# Nanobody variants against a Eubacteriales nucleotidyltransferase domain-containing protein

Target sequence: MNDLKPALAQLAKDCGARKLVLFGSRARGDNRPRSDIDLAVFGMPEEHQTRFWCGMDDLPTLLKYDVVFVDDYTSPELLAEIDRDGVILYENQTR

Starting nanobody (VHH): AVQLQASGGGFVQPGGSLRLSCAASGFTFSLHDMGWFRQAPGKEREFVSSITSLFGGTNYADSVKGRFTISRDNSKNTVYLQMNSLRAEDTATYYCAKEDLGIGYGEYVYWGQGTQVTVSS

Predicted complex (target, then binder):
Amino acid sequence: MNDLKPALAQLAKDCGARKLVLFGSRARGDNRPRSDIDLAVFGMPEEHQTRFWCGMDDLPTLLKYDVVFVDDYTSPELLAEIDRDGVILYENQTR
Amino acid sequence: AVQLQASGGGFVQPGGSLRLSCAASGFTFSLHDMGWFRQAPGKEREFVSSITSLFGGTNYADSVKGRFTISRDNSKNTVYLQMNSLRAEDTATYYCAKEDLGIGYGEYVYWGQGTQVTVSS
Repeated sequence: MNDLKPALAQLAKDCGARKLVLFGSRARGDNRPRSDIDLAVFGMPEEHQTRFWCGMDDLPTLLKYDVVFVDDYTSPELLAEIDRDGVILYENQTR
Repeated sequence: AVQLQASGGGFVQPGGSLRLSCAASGFTFSLHDMGWFRQAPGKEREFVSSITSLFGGTNYADSVKGRFTISRDNSKNTVYLQMNSLRAEDTATYYCAKEDLGIGYGEYVYWGQGTQVTVSS
């Protein structure tokens, strides 16, 4: 898992994301070995999201990704989980 | 409902200082980038400063660099603008704004009511 984080960060940056946050059981550290990789993606242009998925599938893991492309309609409960548990993988600080 | 309430404006002499505050509610503040914009009468609204949500990266318009400092306190859902060495050209209504997560890939589209800053002798 830790060797995937730099690759995921770079991929999200290359696909134009504003932020990438790991959340869920892997962020908390209470995951099972085969638990999904829960990712919250902020601000990625819609035209780059397929490239992001394809890039993730090319990474050397058999784990499944569960990706939330966060927007203003994302539930308050999910946003609270991301806020509470999140491990920051990437943020564009040059807005 | 999203609410952004800017305050702290007033009259000040050139060279003086003011601290603006923006109290936010109705959204997950700690996950949103925040910014300050201003508009003088007869002019277009212009960017002043921004601060990112996660690492707190700051950006400033060239006209205010070195004089203004943006900060945030996530425990108070508040963003601040410390304005030092004020000049007559800083006279404007100052607005805080939040990042829009679903439109414009992080554009600042929500505007609070502004607070007036007047710099005059």

The target is a nucleotidyltransferase domain-containing protein from Eubacteriales, or possibly one domain of it. The site spans strand residues Arg18, Lys19, Phe42, Ile88 and Glu91, a helix bearing Leu79 and Asp83, the loop at Asp71 and Asp72, and the tail ending in Arg95. Both chains are numbered sequentially, without an antibody scheme.

All structures and binding outcomes here are computed predictions, not measurements. Each trial modifies the template, the best design so far.

## Trial 1: F55G

The binder's Phe55, in CDR2, rests against the target's Ile88, Glu91 and Gln93, and its backbone hydrogen-bonds to Glu91. Glycine is predicted to be harmless but no better, so the template stays. The pose shifts and Gly55 only grazes Glu91. New packing of the binder's Leu31 against target Val21 and Gly86 may offset the losses.

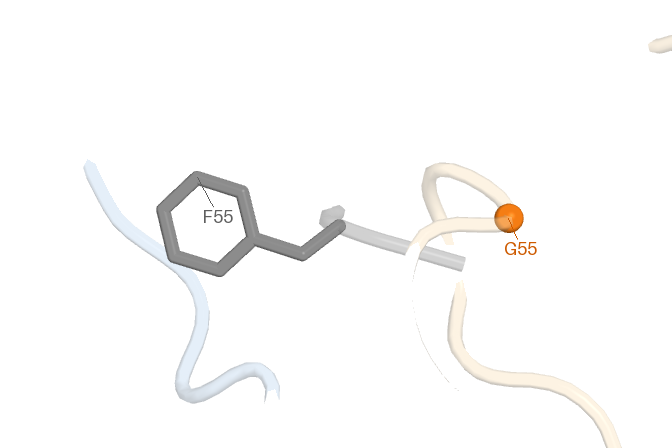
F55G, with the old binder laid onto the new pose; close-ups show old side chains in gray, new in orange and target residues in blue, though none is near enough here. Here and below, any dashes link polar atoms that lie close in one sampled model; the discussion ignores those that don't recur across predictions.

## Trial 2: K98R and L101Y

In CDR3, Lys98 brushes the target's Asp72, while Leu101 lies against Asp71 and hydrogen-bonds to Asp72 through its backbone. The pair underperforms badly in silico, with no reliable pose. Both side chains grow, so crowding is possible, but neither can be singled out.

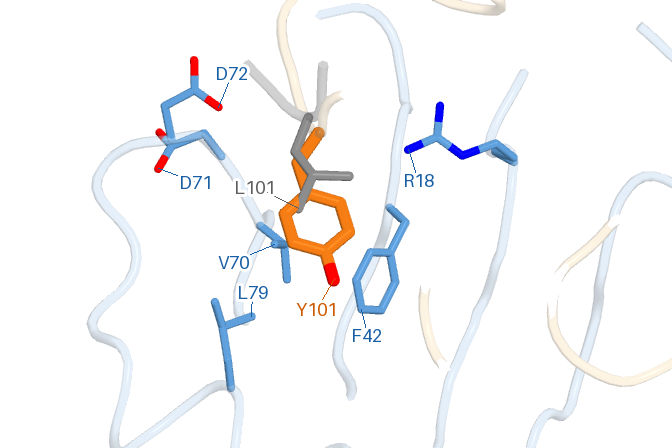
L101Y with target Arg18, Phe42, Val70, Asp71, Asp72 and Leu79.

## Trial 3: N59G and L101F

The binder's Asn59, in CDR2, hydrogen-bonds to the backbone of target Gln93 and touches Thr94 and Arg95. Its Leu101 contacts target Asp71 and Asp72. The predicted effect of replacing both is strongly negative, and the binder cannot be placed with confidence. A lost hold on the tail or an ill-fitting ring at 101 could be responsible.

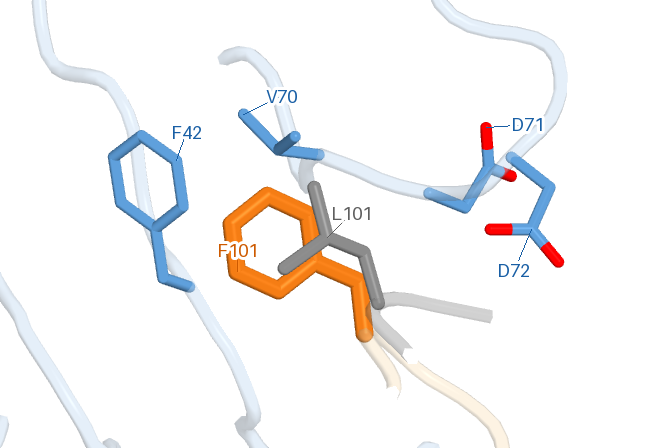
L101F with target Phe42, Val70, Asp71 and Asp72.

## Trial 4: F55G and I103S

Phe55, which covers the target's Ile88, Glu91 and Gln93, now changes together with CDR3's Ile103, which has no consistent target contact. This variant outperforms the template in silico, and both mutations are carried forward.

The pose shifts, Ser103 grazes target Asp72, and the binder's Thr28 replaces Ser30 in hydrogen-bonding to target Asp83. Since F55G alone is neutral, the gain points to I103S, at least alongside Gly55. A small polar residue may suit a position where a hydrophobic one finds no partner.

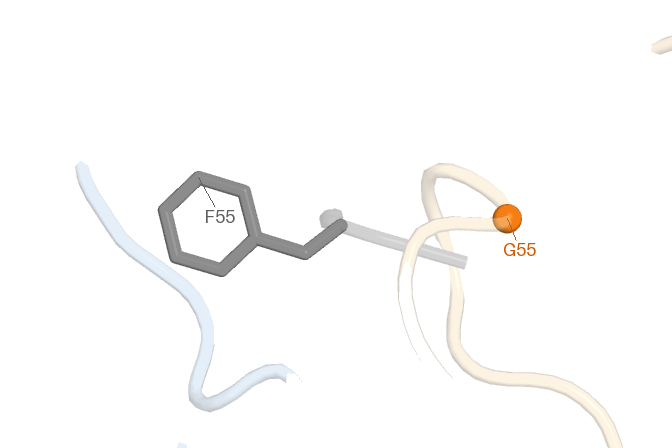
F55G, with the old binder laid onto the new pose and no target residue close enough to draw.

## Trial 5: D33N and G102K

CDR1's Asp33 forms salt bridges with the target's Arg18, Lys19 and Arg95, despite lying near Glu91. CDR3's Gly102 skims target Val70, Asp71, Asp72 and Leu79. The double mutant is predicted to bind much more weakly.

Asn33 hydrogen-bonds to Lys19 and the Arg95 backbone, Lys102 leans on Asp71, and the binder's Thr28 loses its hydrogen bonds to target Asp83. Removing an acid from a basic cluster is a plausible cause, though the lysine may contribute.

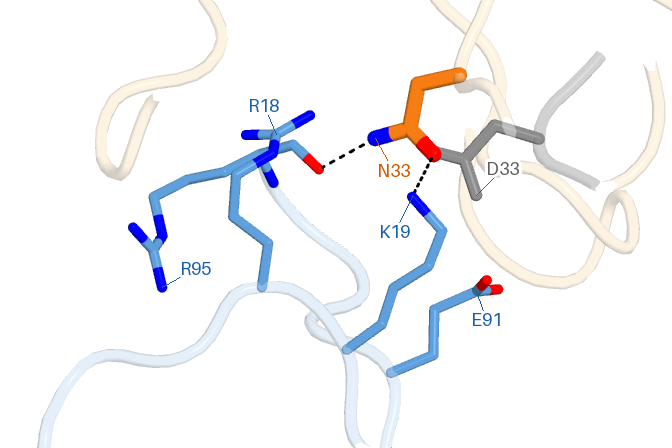
D33N with target Arg18, Lys19, Glu91 and Arg95.

## Trial 6: L54H and L101Y

CDR2's Leu54 sits against the target's Ile88 and Glu91, with a backbone hydrogen bond to the latter. In this template, Leu101 rests on target Phe42. Together the mutations are predicted to be very harmful, leaving the pose uncertain. Each puts a more polar ring into a hydrophobic contact, so either might be at fault.

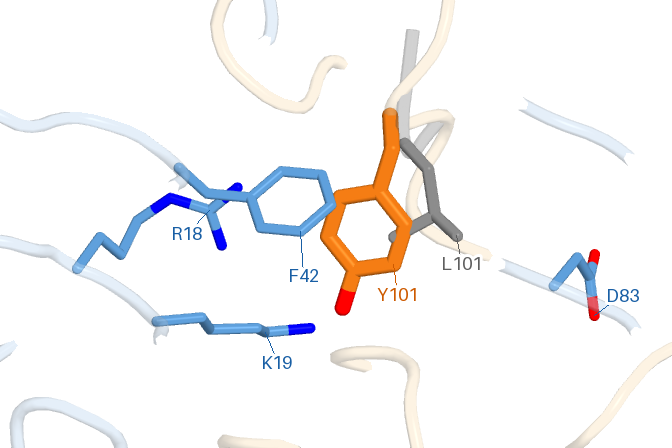
L101Y laid onto the template's pose, with target Arg18, Lys19, Phe42 and Asp83.

## Trial 7: G104Y

The backbone of CDR3's Gly104 hydrogen-bonds to the target's Arg18 and to the backbone of Gly43. Tyrosine here underperforms by a wide margin in silico. No dependable pose emerges, but such a close backbone approach probably leaves little room for a ring.

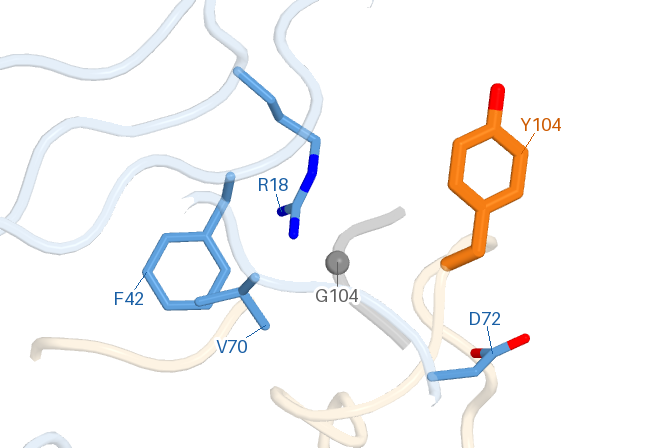
G104Y laid onto the template's pose, with target Arg18, Phe42, Val70 and Asp72.

## Trial 8: G104P

The same glycine, bonded to target Arg18 and Gly43, becomes proline. Predicted binding is far weaker, and the pose is unresolved. Proline lacks an amide hydrogen and restricts the backbone. Taken with tyrosine, it suggests that the loop needs glycine's small size or flexibility.

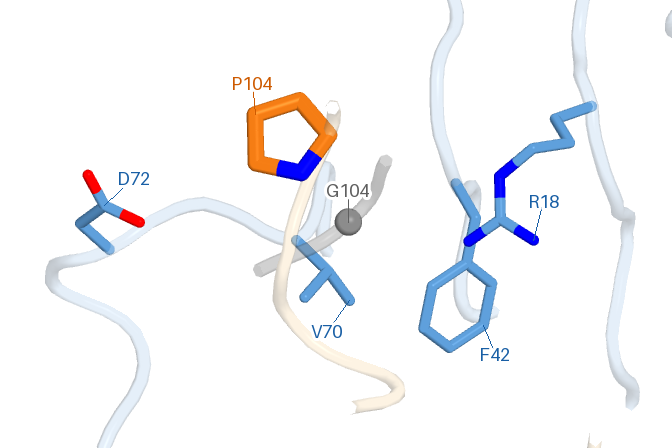
G104P laid onto the template's pose, with target Arg18, Phe42, Val70 and Asp72.

## Trial 9: Y108F

Tyr108, late in CDR3, makes only glancing contact with the target's Arg95. Removing its hydroxyl is predicted to be helpful, and Y108F joins the template.

Phe108 packs against Arg95, as does the binder's Asp33, while Asn59 loses that contact. The binder's His32 also gains a hydrogen bond to target Asp83. The plain ring may settle more easily along the arginine.

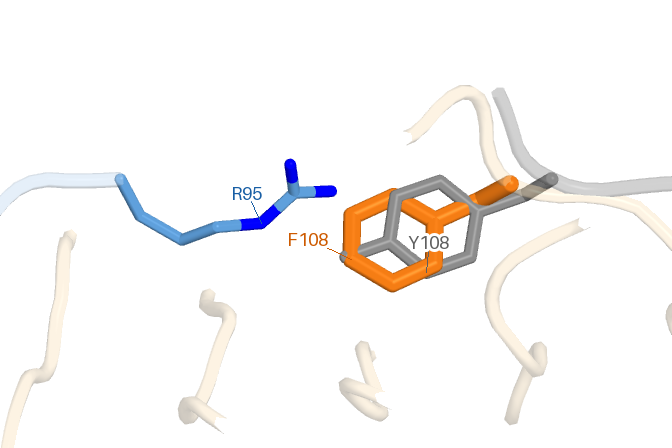
Y108F with target Arg95.

## Trial 10: L31I and T52Y

CDR1's Leu31 nestles among the target's Val21, Asp83, Gly86 and Ile88, its backbone hydrogen-bonded to Lys19. CDR2's Thr52 hydrogen-bonds to target Glu91. The predicted effect is large and negative, with no trustworthy pose. Isoleucine's branching near the backbone could spoil the fit, or tyrosine could be too long to keep the Glu91 bond.

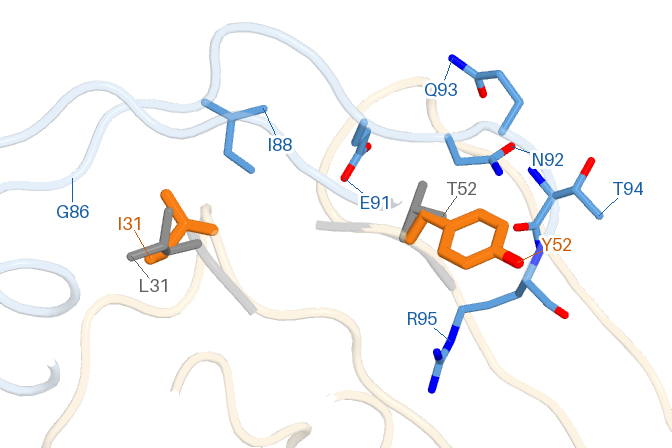
L31I and T52Y laid onto the template's pose, with target Gly86, Ile88 and Glu91 through Arg95.

## Trial 11: Y105W

CDR3's Tyr105 lightly touches the target's Arg18 and Arg95. With tryptophan, the nanobody is predicted to bind more tightly, and this variant becomes the template.

Trp105 lies against target Gly43, although the binder's His32 loses its bond to Asp83. Glycine leaves the target's backbone accessible, which probably suits a broad, flat indole.

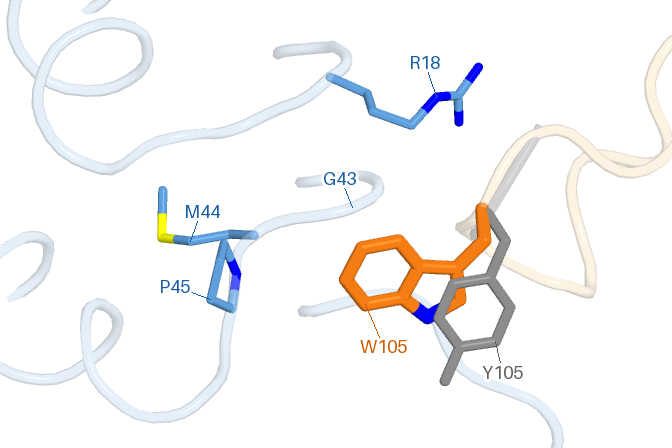
Y105W with target Arg18, Gly43, Met44 and Pro45.

## Trial 12: H32Y and W105N

CDR1's His32 has marginal contact with the target's Lys19 and Asp83, and Trp105 covers target Gly43. Changing both makes the design underperform severely in silico, and its placement is uncertain. Losing the indole's packing could explain this, but the effect of Tyr32 cannot be separated out.

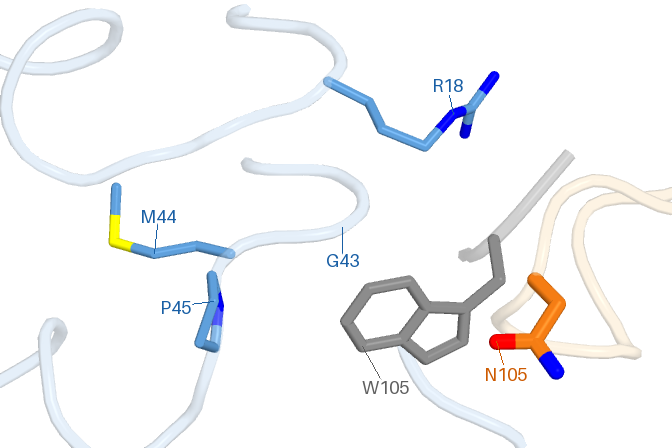
W105N laid onto the template's pose, with target Arg18, Gly43, Met44 and Pro45.

## Trial 13: T52S and G56H

In CDR2, Thr52 hydrogen-bonds to the target's Glu91 and touches Arg95, while Gly56 skirts Glu91 and Gln93. The combination is predicted to be very harmful and yields no reliable pose. Serine keeps the hydroxyl, so the cost may lie in the missing methyl or in a loop that needs glycine at 56.

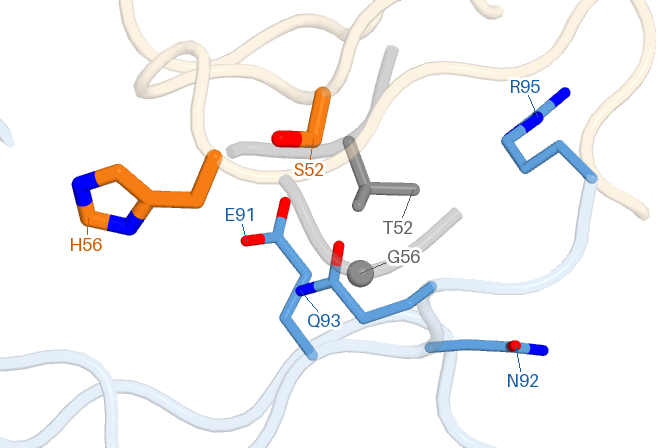
T52S and G56H with target Glu91, Asn92, Gln93 and Arg95.

## Trial 14: S53Y

CDR2's Ser53 hydrogen-bonds to the target's Lys19 and, through its backbone, to Glu91. The tyrosine variant is predicted to bind far more weakly. Its contacts cannot be read with confidence, but a bulky ring probably cannot fit where serine links these residues.

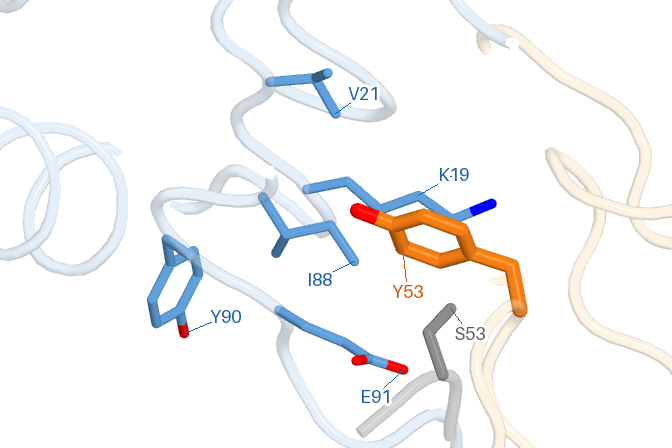
S53Y with target Lys19, Val21, Ile88, Tyr90 and Glu91.

## Trial 15: S53Y and L101N

Ser53, bonded to target Lys19 and Glu91, changes along with Leu101, which now lies against target Phe42 and Asp83. The predicted effect is strongly negative, with no settled pose. S53Y alone does comparable damage, so this says little about asparagine at 101.

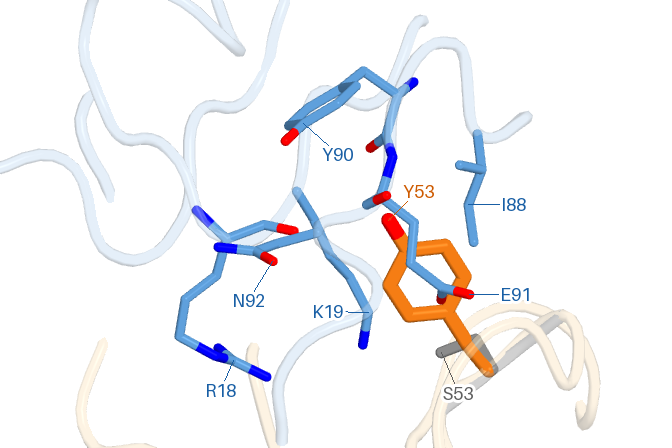
S53Y laid onto the template's pose, with target residues including Lys19, Ile88, Tyr90 and Glu91.

## Trial 16: F108V

The binder's Phe108 rests against the target's Arg95. Valine greatly underperforms it in silico.

Val108 has no stable target contact. The binder's Thr28 also loses some of its hydrogen bonding to target Asp83, and Gly104 its bond to target Arg18. Valine seems too short to reach the arginine, so hydrophobicity alone is apparently not enough.

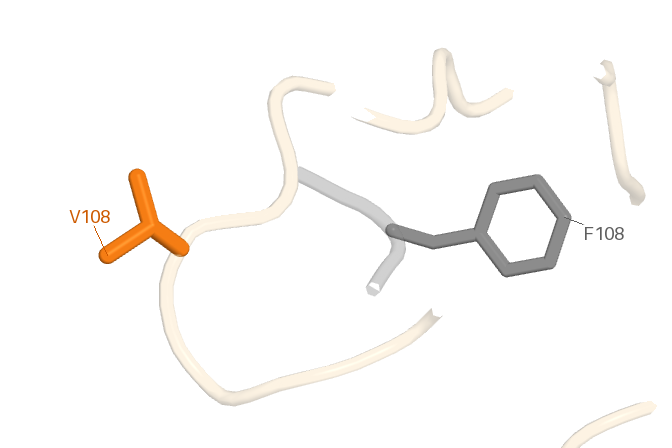
F108V, with the old binder laid onto the new pose and no target residue close enough to draw.

## The final design

The best design carries F55G, I103S, Y105W and Y108F. It far outperforms the starting nanobody in silico, and its interface is predicted with confidence.

Final sequence: AVQLQASGGGFVQPGGSLRLSCAASGFTFSLHDMGWFRQAPGKEREFVSSITSLGGGTNYADSVKGRFTISRDNSKNTVYLQMNSLRAEDTATYYCAKEDLGSGWGEFVYWGQGTQVTVSS

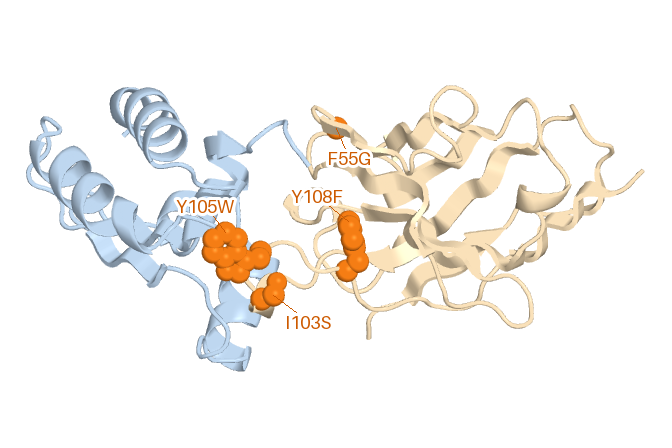
The whole final complex, with the target pale blue, the binder pale orange and side chains that differ from the start as orange spheres.

## What this target wants from a binder

The predictions favor acidic side chains at binder positions 33 and 99, facing the target's Arg18 and Lys19, with Asp33 also reaching Arg95. Small polar residues supply hydrogen bonds: Thr28 to target Asp83, Thr52 to Glu91 and Ser53 to Lys19. Leucines at 31, 54 and 101 cover the hydrophobic surface at target Val21, Ile88 and Phe42. Of these positions, only 53 is tested alone, and the case for 28 and 99 rests entirely on modelled contacts.

In CDR3, the predictions prefer serine to isoleucine at 103, glycine at 104 for a close backbone approach, tryptophan at 105 against target Gly43, and phenylalanine at 108 against target Arg95. The ring at CDR2 position 55 appears dispensable.

They argue against tyrosine at 53, tyrosine or proline at 104, and valine at 108. Neutralizing Asp33 or replacing Leu101 also looks risky, although that evidence comes only from paired mutations.